# Nanobody replacements against a DUF1440 domain-containing protein

The binder covers a surface of helices and loops on a DUF1440 domain-containing protein from Actinomycetes. Two stretches of the target chain form this patch, mixing charged side chains with small polar residues and a few hydrophobic ones.

Target sequence: MGVRRARRRVAGAMLSSILRGMAAGAAGTTALNAVTYLDMVWRGRPASSTPEKTVETLSEKTGLPVPGDEQQRGNRVSGLGPLMGLLTGVCVGAGYGALRGLGWRPSVPVAGLVTGVAAMAGSSAPMTLLGITDPREWSAADWASDIVPHLAYGLVTAGTYAATTS

Starting nanobody (VHH): QVQLQESGGGLVQAGGSLRLSCAASGRTLSIYAMAWFRQTPGKEREFVAAIEWLHGSTLYADSVKGRLTISRGNAKNTVSLQMNVLKPDDTAVYYCAAKREGPAPTYAYWGQGTQVTVSS

This is the structural model for those sequences.
């Protein structure tokens, strides 16, 4: 009786921490996208096509084709790319929530840095391993265009999570 | 690392046509877009046309619209520039360029250029 009630309370607390993390990660993703779109507007630069190329490269390597005729496939790839970005941001947030549920209680700046680096690695590592981009060839502008949005992601994710705990 | 090799340049009479080709080799997955630029002596390099690799979207300088066409070549990782109704003003060295994929795509790879001369 007491052991079963304690297990249910612990599971509920962990689920709550993960859900808060997911919500915080969604807020962080919004901040990341906002910084990226502001940079595109300010500098007149194009959007990166690495998310769409990642979808196409994974489709080729796994043998799981994106369905449809040529136009439908192009449109579906264009949607799947951004969806992978949304998923990454929510998943990093969920991971942070899980670490909070396990008792890790960093300051907001430390949590922001950790989640920002995790999100940056989560997006850049698969693209690098697939050969779509190579950070060793990145200019200062490339690095700034990756670091600044992910720093915004991390700080908003950490700050949002902190605001949800009471 | 992407290497670019232009071909197809030469001498042609005004009103004539030429087709330029550019072959890319190396890490071609890192190509965001391929483009043609041209340069006459004493002037800055001028954008001519570009094609985005993933979606095939094209962009042209106003000075060449309706006369020049950029497209994917028949061979893998190639682009071509079909130049019609050529004018003496089109005389220049034509450079192939590739915009590198990354967080902030930029023209990072350049060919050595091919001379196009249009005689009157």
């Amino acid at each position: 009786m007491g052991v079963r009630r304690a297990r249910r309370r612990v599971a509920g607390a962990m689920l709550s921490s993960i859900l808060r993390g997911m919500a915080a990660g969604a807020a962080g993703t919004t901040a990341l996208n906002a910084v990226t779109y502001l940079d595109m507007v300010w500098r007149g630069r194009p959007a990166s096509s690495t998310p769409e190329k990642t979808v196409e490269t994974l489709s080729e390597k796994t043998g799981l084709p994106v369905p449809g005729d040529e136009q439908q496939r192009g449109n579906r790839v264009s949607g799947l790319g951004p969806l992978m970005g949304l998923l990454t941001g929510v998943c990093v947030g969920a991971g942070y929530g899980a670490l909070r549920g396990l008792g890790w209680r960093p300051s907001v700046p430390v949590a922001g840095l950790v989640t920002g680096v995790a999100a940056m690695a989560g997006s850049s590592a698969p693209m690098t391993l697939l050969g779509i981009t190579d950070p060793r060839e990145w200019s200062a502008a490339d690095w700034a265009s990756d670091i600044v949005p992910h720093l915004a992601y991390g700080l908003v994710t950490a700050g949002t999570y902190a605001a949800t705990t009471s | 690392q992407v290497q670019l090799q232009e071909s197809g340049g030469g001498l042609v009479q005004a009103g004539g046509s030429l087709r330029l080709s550019c072959a890319a080799s190396g890490r071609t997955l890192s190509i965001y877009a391929m483009a043609w630029f041209r340069q006459t002596p004493g002037k800055e390099r001028e954008f001519v046309a570009a094609i985005e690799w993933l979606h095939g979207s094209t962009l042209y300088a106003d000075s060449v619209k309706g006369r020049l066409t950029i497209s994917r070549g028949n061979a893998k990782n190639t682009v071509s520039l079909q130049m019609n109704v050529l004018k003496p003003d089109d005389t220049a060295v034509y450079y192939c360029a590739a915009k590198r994929e990354g967080p902030a795509p930029t023209y990072a790879y350049w060919g050595q250029g091919t001379q196009v001369t249009v005689s009157s």

All structures and binding outcomes here are computed, and none has been measured. Numbering runs sequentially along each chain and follows no antibody scheme.

## Variant 1: R27Y + E101Q

In the binder's CDR1, R27 rests against target D134 and forms a salt bridge with E137. In CDR3, E101 contacts target S49 and T50 and pairs with the charge of K53.

With both replacements installed, the binder is predicted to be inferior, and the start remains the working design. No reliable pose emerges. Losing the salt bridges is a plausible cause, but this variant cannot separate the replacements.

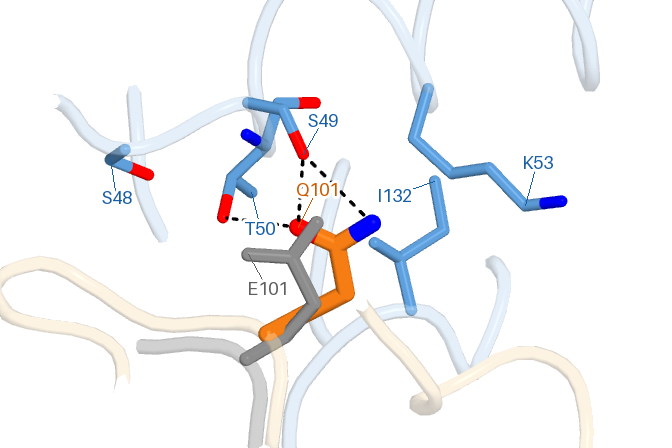
E101Q is shown near target S48, S49, T50 and K53, with the old side chain gray, the new one orange and target residues blue. The close-ups each come from a single predicted structure, whose polar contacts are dashed; the text follows the consensus of the predictions, so the two can differ.

## Variant 2: I31A

I31 in CDR1 hydrogen-bonds through its backbone to target K53. It is shortened to alanine, and what follows is a predicted impairment of binding, so I31 stays.

The variant cannot be placed with confidence. Alanine could make the same backbone bond, so that contact does not explain the loss.

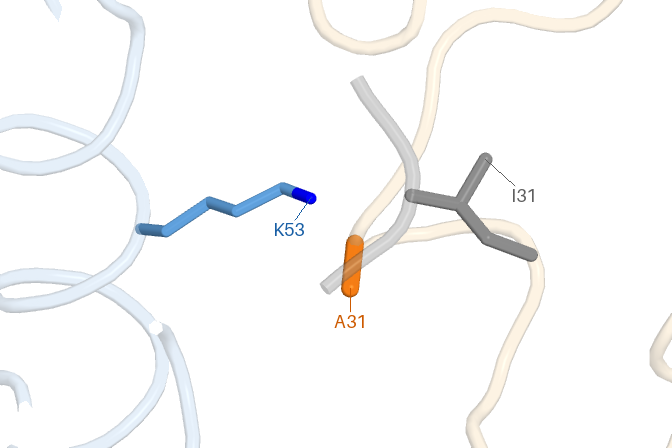
I31A is overlaid on the earlier design's pose beside target K53.

## Variant 3: S30A + E101D

S30 in CDR1 only grazes target K53, G131 and I132, while binder E101 holds its salt bridge to K53. The binder bearing both replacements is expected to engage about as tightly as the working design, and neither is kept.

A30 remains peripheral. D101 retains the salt bridge and hydrogen-bonds to target S48, S49 and T50, although CDR1 loses contacts with target G131 and A47. A shorter acid appears tolerable in this pairing.

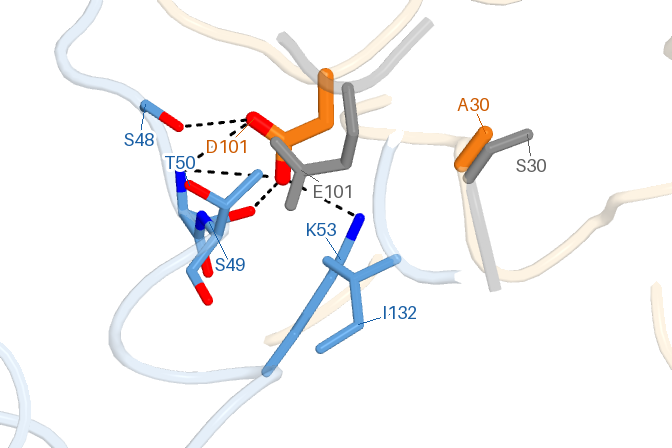
S30A + E101D appears with target S48, S49, T50, K53 and I132.

## Variant 4: Y109W

Y109 in CDR3 hydrogen-bonds to target E137. The prediction marks Y109W as probably neutral, and tyrosine stays.

W109 finds no lasting contact, and binder Q1 loses its bond to E137. New bonds from binder S30 and E101 may compensate.

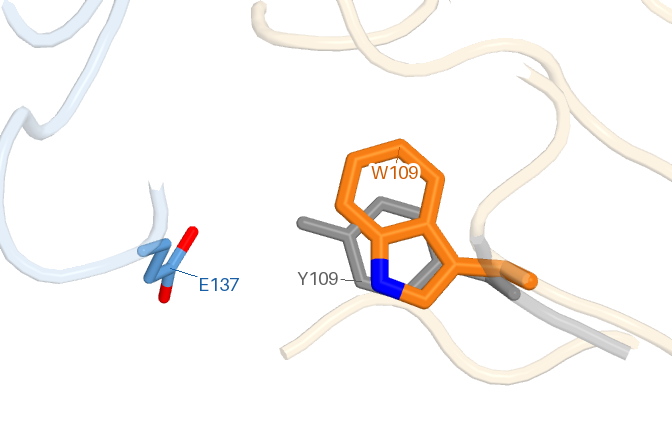
Y109W is shown with target E137.

## Variant 5: I31V

This replacement trims a carbon from I31, whose backbone binds target K53. With valine installed, the binder is predicted to be equivalent, and the working design stands.

The backbone bond persists, and binder Y32 now touches target S48. Valine may preserve enough of isoleucine's bulk to support the loop.

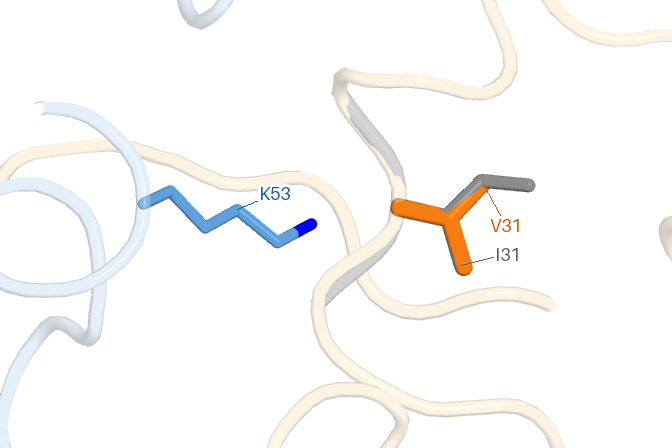
I31V is shown with target K53.

## Variant 6: Y32H

Y32 in CDR1 lies against target P46 and S49 and hydrogen-bonds to the A47 backbone. It becomes histidine, and what follows is a predicted enhancement of binding. Y32H enters the working design.

H32 hydrogen-bonds to target S49. Binder E101 gains bonds to target S48 and the S49 backbone, and binder S30 to the target I132 backbone. The smaller polar ring may let its neighbors settle against the serine-bearing loop.

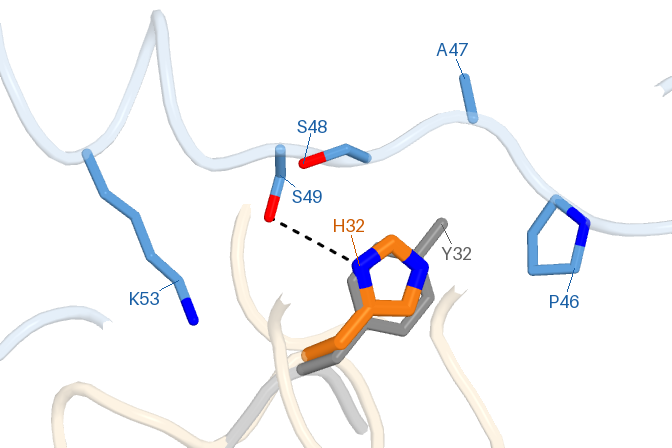
Y32H appears among target P46, A47, S48, S49 and K53.

## Variant 7: P103L

P103 in CDR3 nestles against target W138, D142, S145 and D146, with a backbone bond to R45. The binder bearing P103L is modelled to engage less tightly than the working design, so proline stays.

L103 touches target R45 and S145 and bonds through its backbone to D142, but leaves W138 and D146. The compact, rigid proline ring probably fits this spot better than a longer, flexible chain.

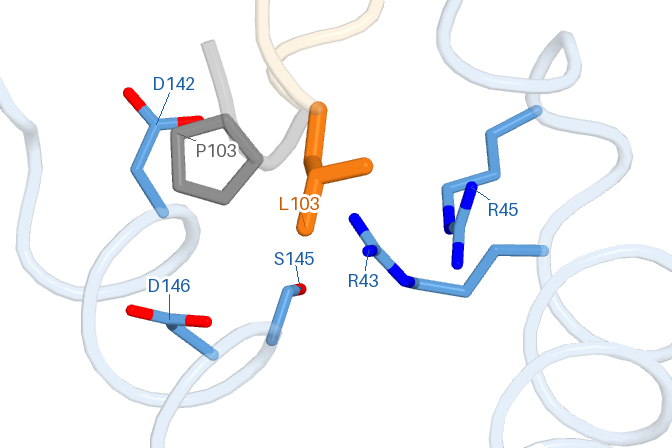
P103L is shown near target R45, D142, S145 and D146, with the old binder overlaid on the new pose.

## Variant 8: I31L

I31, bonded by its backbone to target K53, becomes its isomer leucine. The computed verdict is a probably neutral change, which is not carried forward.

The bond survives, and binder H55 gains one to target S78. Taken with valine and alanine, this suggests that some bulk matters here more than exact branching.

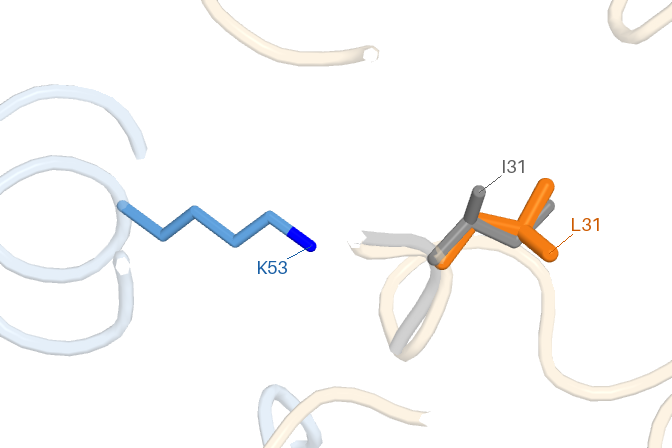
I31L is drawn beside target K53.

## Variant 9: L29F + G102N

L29 in CDR1 leans on target G131 and I132, and its backbone binds K53. The backbone of G102 in CDR3 binds target S48.

With both installed, the binder is predicted to be far inferior, and the pair is dropped. No dependable pose is found. Either larger side chain could crowd the interface, and CDR3 may need glycine's backbone freedom.

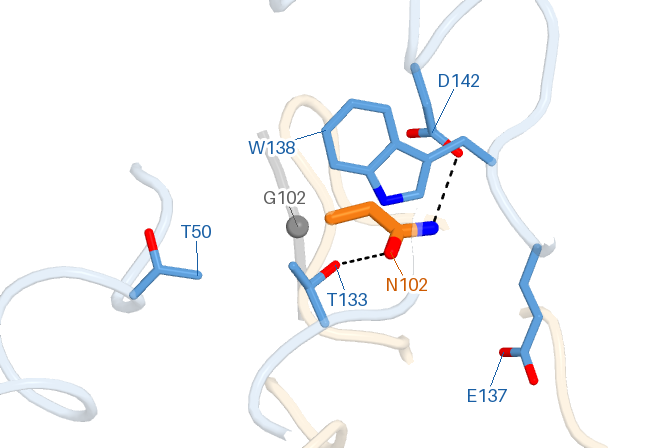
G102N is shown with target T50, T133, E137, W138 and D142.

## Variant 10: I31E + K99F

I31 has its backbone bond to target K53, while K99 in CDR3 just brushes target P46. Both are replaced, and the predicted consequence is impaired binding. Neither is retained.

E31 keeps the bond, F99 rests on P46, and binder W53 gains contacts with target S49, E52 and K53. However, binder R27 loses a salt bridge to target D134, and binder L29 its bond to K53. Disturbance of CDR1 may outweigh the gains, though neither replacement can be singled out.

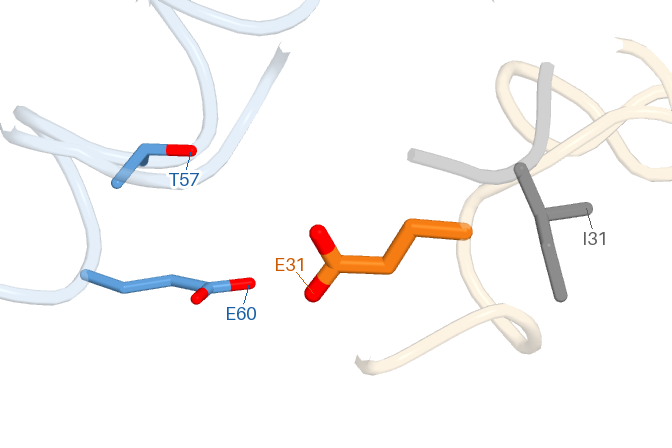
I31E is shown near target T57 and E60, with the old binder overlaid on the new pose.

## Variant 11: A104P

A104 in CDR3 makes a backbone hydrogen bond to target D142. The binder bearing A104P is expected to hold less tightly than the working design and is set aside.

P104 touches target R45, but the D142 bond is gone, as is the bond from binder R100 to the target E137 backbone. Proline has no backbone amide hydrogen to donate, which likely accounts for the decline.

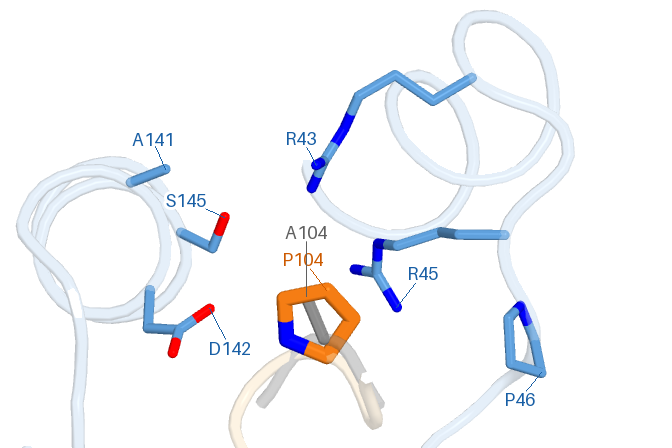
A104P appears with target R43, R45, A141 and D142.

## Variant 12: E101Q

E101 hydrogen-bonds to target S48 and S49 and forms the salt bridge to K53. With glutamine installed alone, the binder is predicted to be inferior, so glutamate stays.

Q101 bonds to target S49 and T50, but the salt bridge disappears, and binder L29 also lets go of K53. Because glutamine is similar in size, and aspartate is tolerated alongside S30A, negative charge seems to be what counts.

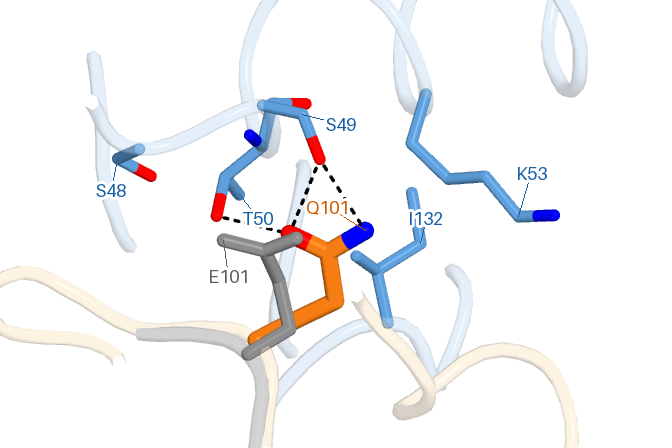
E101Q is drawn with target S48, S49, T50, K53 and I132.

## Variant 13: A104S

A104, whose backbone binds target D142, acquires a hydroxyl. What follows in the prediction is enhanced binding, and A104S joins the working design.

S104 keeps the D142 bond, hydrogen-bonds to target R43 and sits against A141. Binder R27 also gains a bond to the target G131 backbone. Unlike proline, serine preserves the backbone donor, and its added polar contact probably helps.

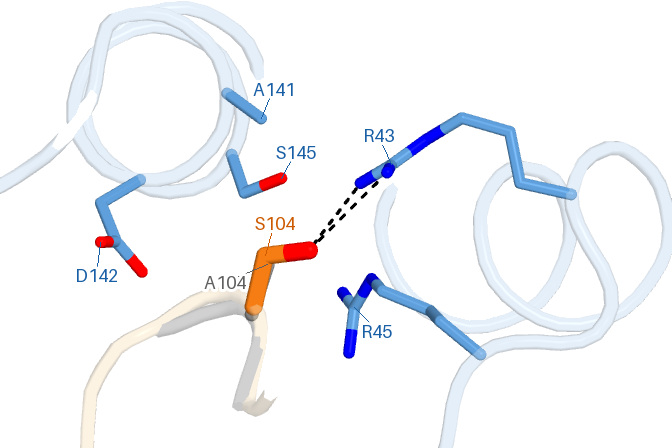
A104S appears with target R43, R45, A141 and D142.

## Variant 14: L29V + G102L

L29 touches target G131 and bonds through its backbone to K53, while the binder's G102 backbone binds target S48. The binder bearing both replacements is modelled to engage far less tightly than the working design and is discarded.

No trustworthy pose results. Both variants that enlarge G102 fare very poorly, suggesting little room there, but each also alters L29, so the cause remains unresolved.

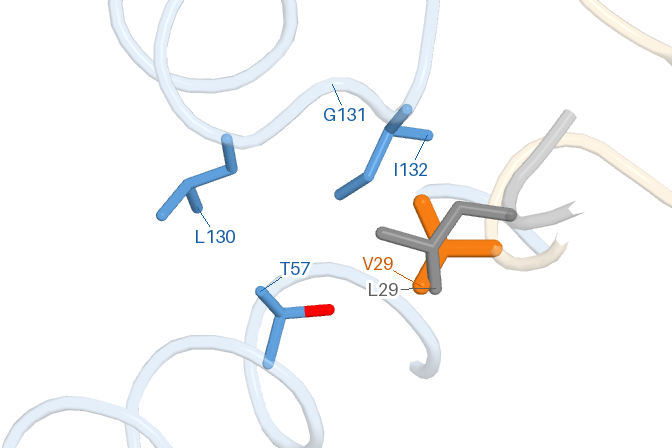
L29V is shown with target T57, L130, G131 and I132.

## Variant 15: P105Y

P105 in CDR3 lies along target P46, A47 and S48. The prediction marks P105Y as a worse binder, and proline stays.

Y105 contacts target R45 and P46 and hydrogen-bonds to S48. Meanwhile, binder S30 and E101 lose their bonds to the backbones of target I132 and S49, respectively. Despite other new contacts, losing proline's rigidity may shift the loops unfavorably.

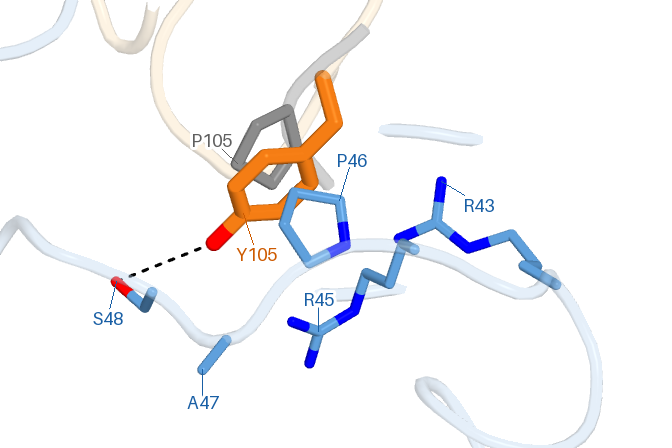
P105Y is drawn with target R45, P46, A47 and S48.

## Variant 16: H55K + Y107T

H55 in CDR2 skims target G74 and S78, and Y107 in CDR3 has no stable target contact. With both replacements installed, the binder is predicted to be superior, and both are kept.

Neither new residue touches the target consistently, so the contacts do not explain the gain, and neither replacement can take the credit alone.

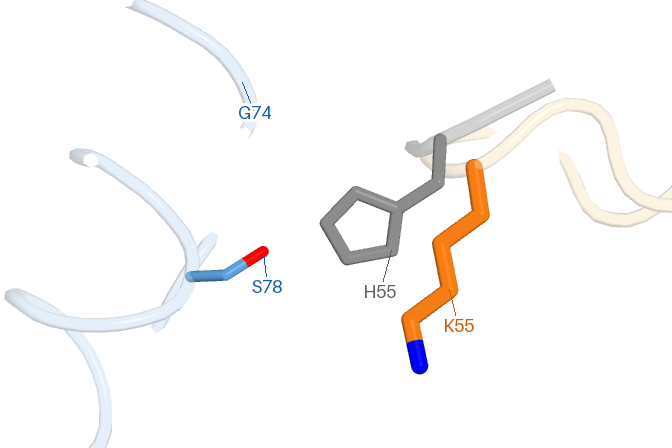
H55K is shown with target G74 and S78.

## The final design

The best design carries Y32H + H55K + A104S + Y107T. It is predicted to bind far better than the start, with moderate confidence in the modelled interface.

Final sequence: QVQLQESGGGLVQAGGSLRLSCAASGRTLSIHAMAWFRQTPGKEREFVAAIEWLKGSTLYADSVKGRLTISRGNAKNTVSLQMNVLKPDDTAVYYCAAKREGPSPTTAYWGQGTQVTVSS

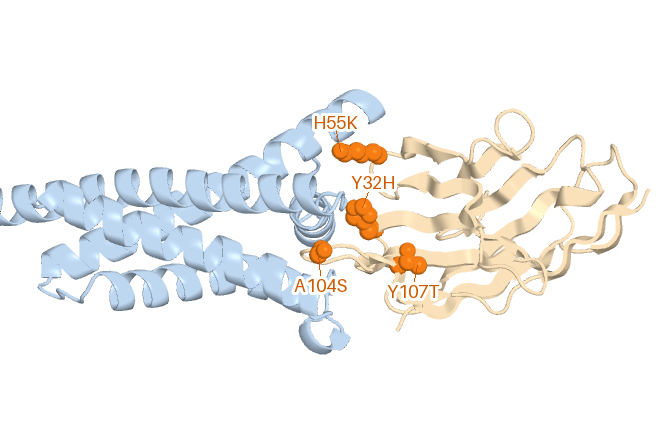
The final complex shows the target in pale blue and the binder in pale orange, with side chains that differ from the start as orange spheres.

## What this target wants from a binder

The predictions favor an interface carried by CDR3 with support from CDR1. In CDR3, they favor an acid at 101 facing target K53, prolines at 103 and 105, and a small hydroxyl side chain at 104 that reaches target R43 while the backbone binds D142. Binder R100 also pairs with D142, though no variant tests it.

In CDR1, histidine is preferred to tyrosine at 32, and isoleucine, valine or leucine serves at 31. Outside the steady contacts, binder K55 and T107 are favored as a pair.

The predictions argue against neutralizing 101, shrinking 31 to alanine, putting proline at 104, or exchanging the prolines at 103 and 105 for larger residues. Binder R27, L29 and G102 are safest left alone, although that evidence comes only from paired replacements.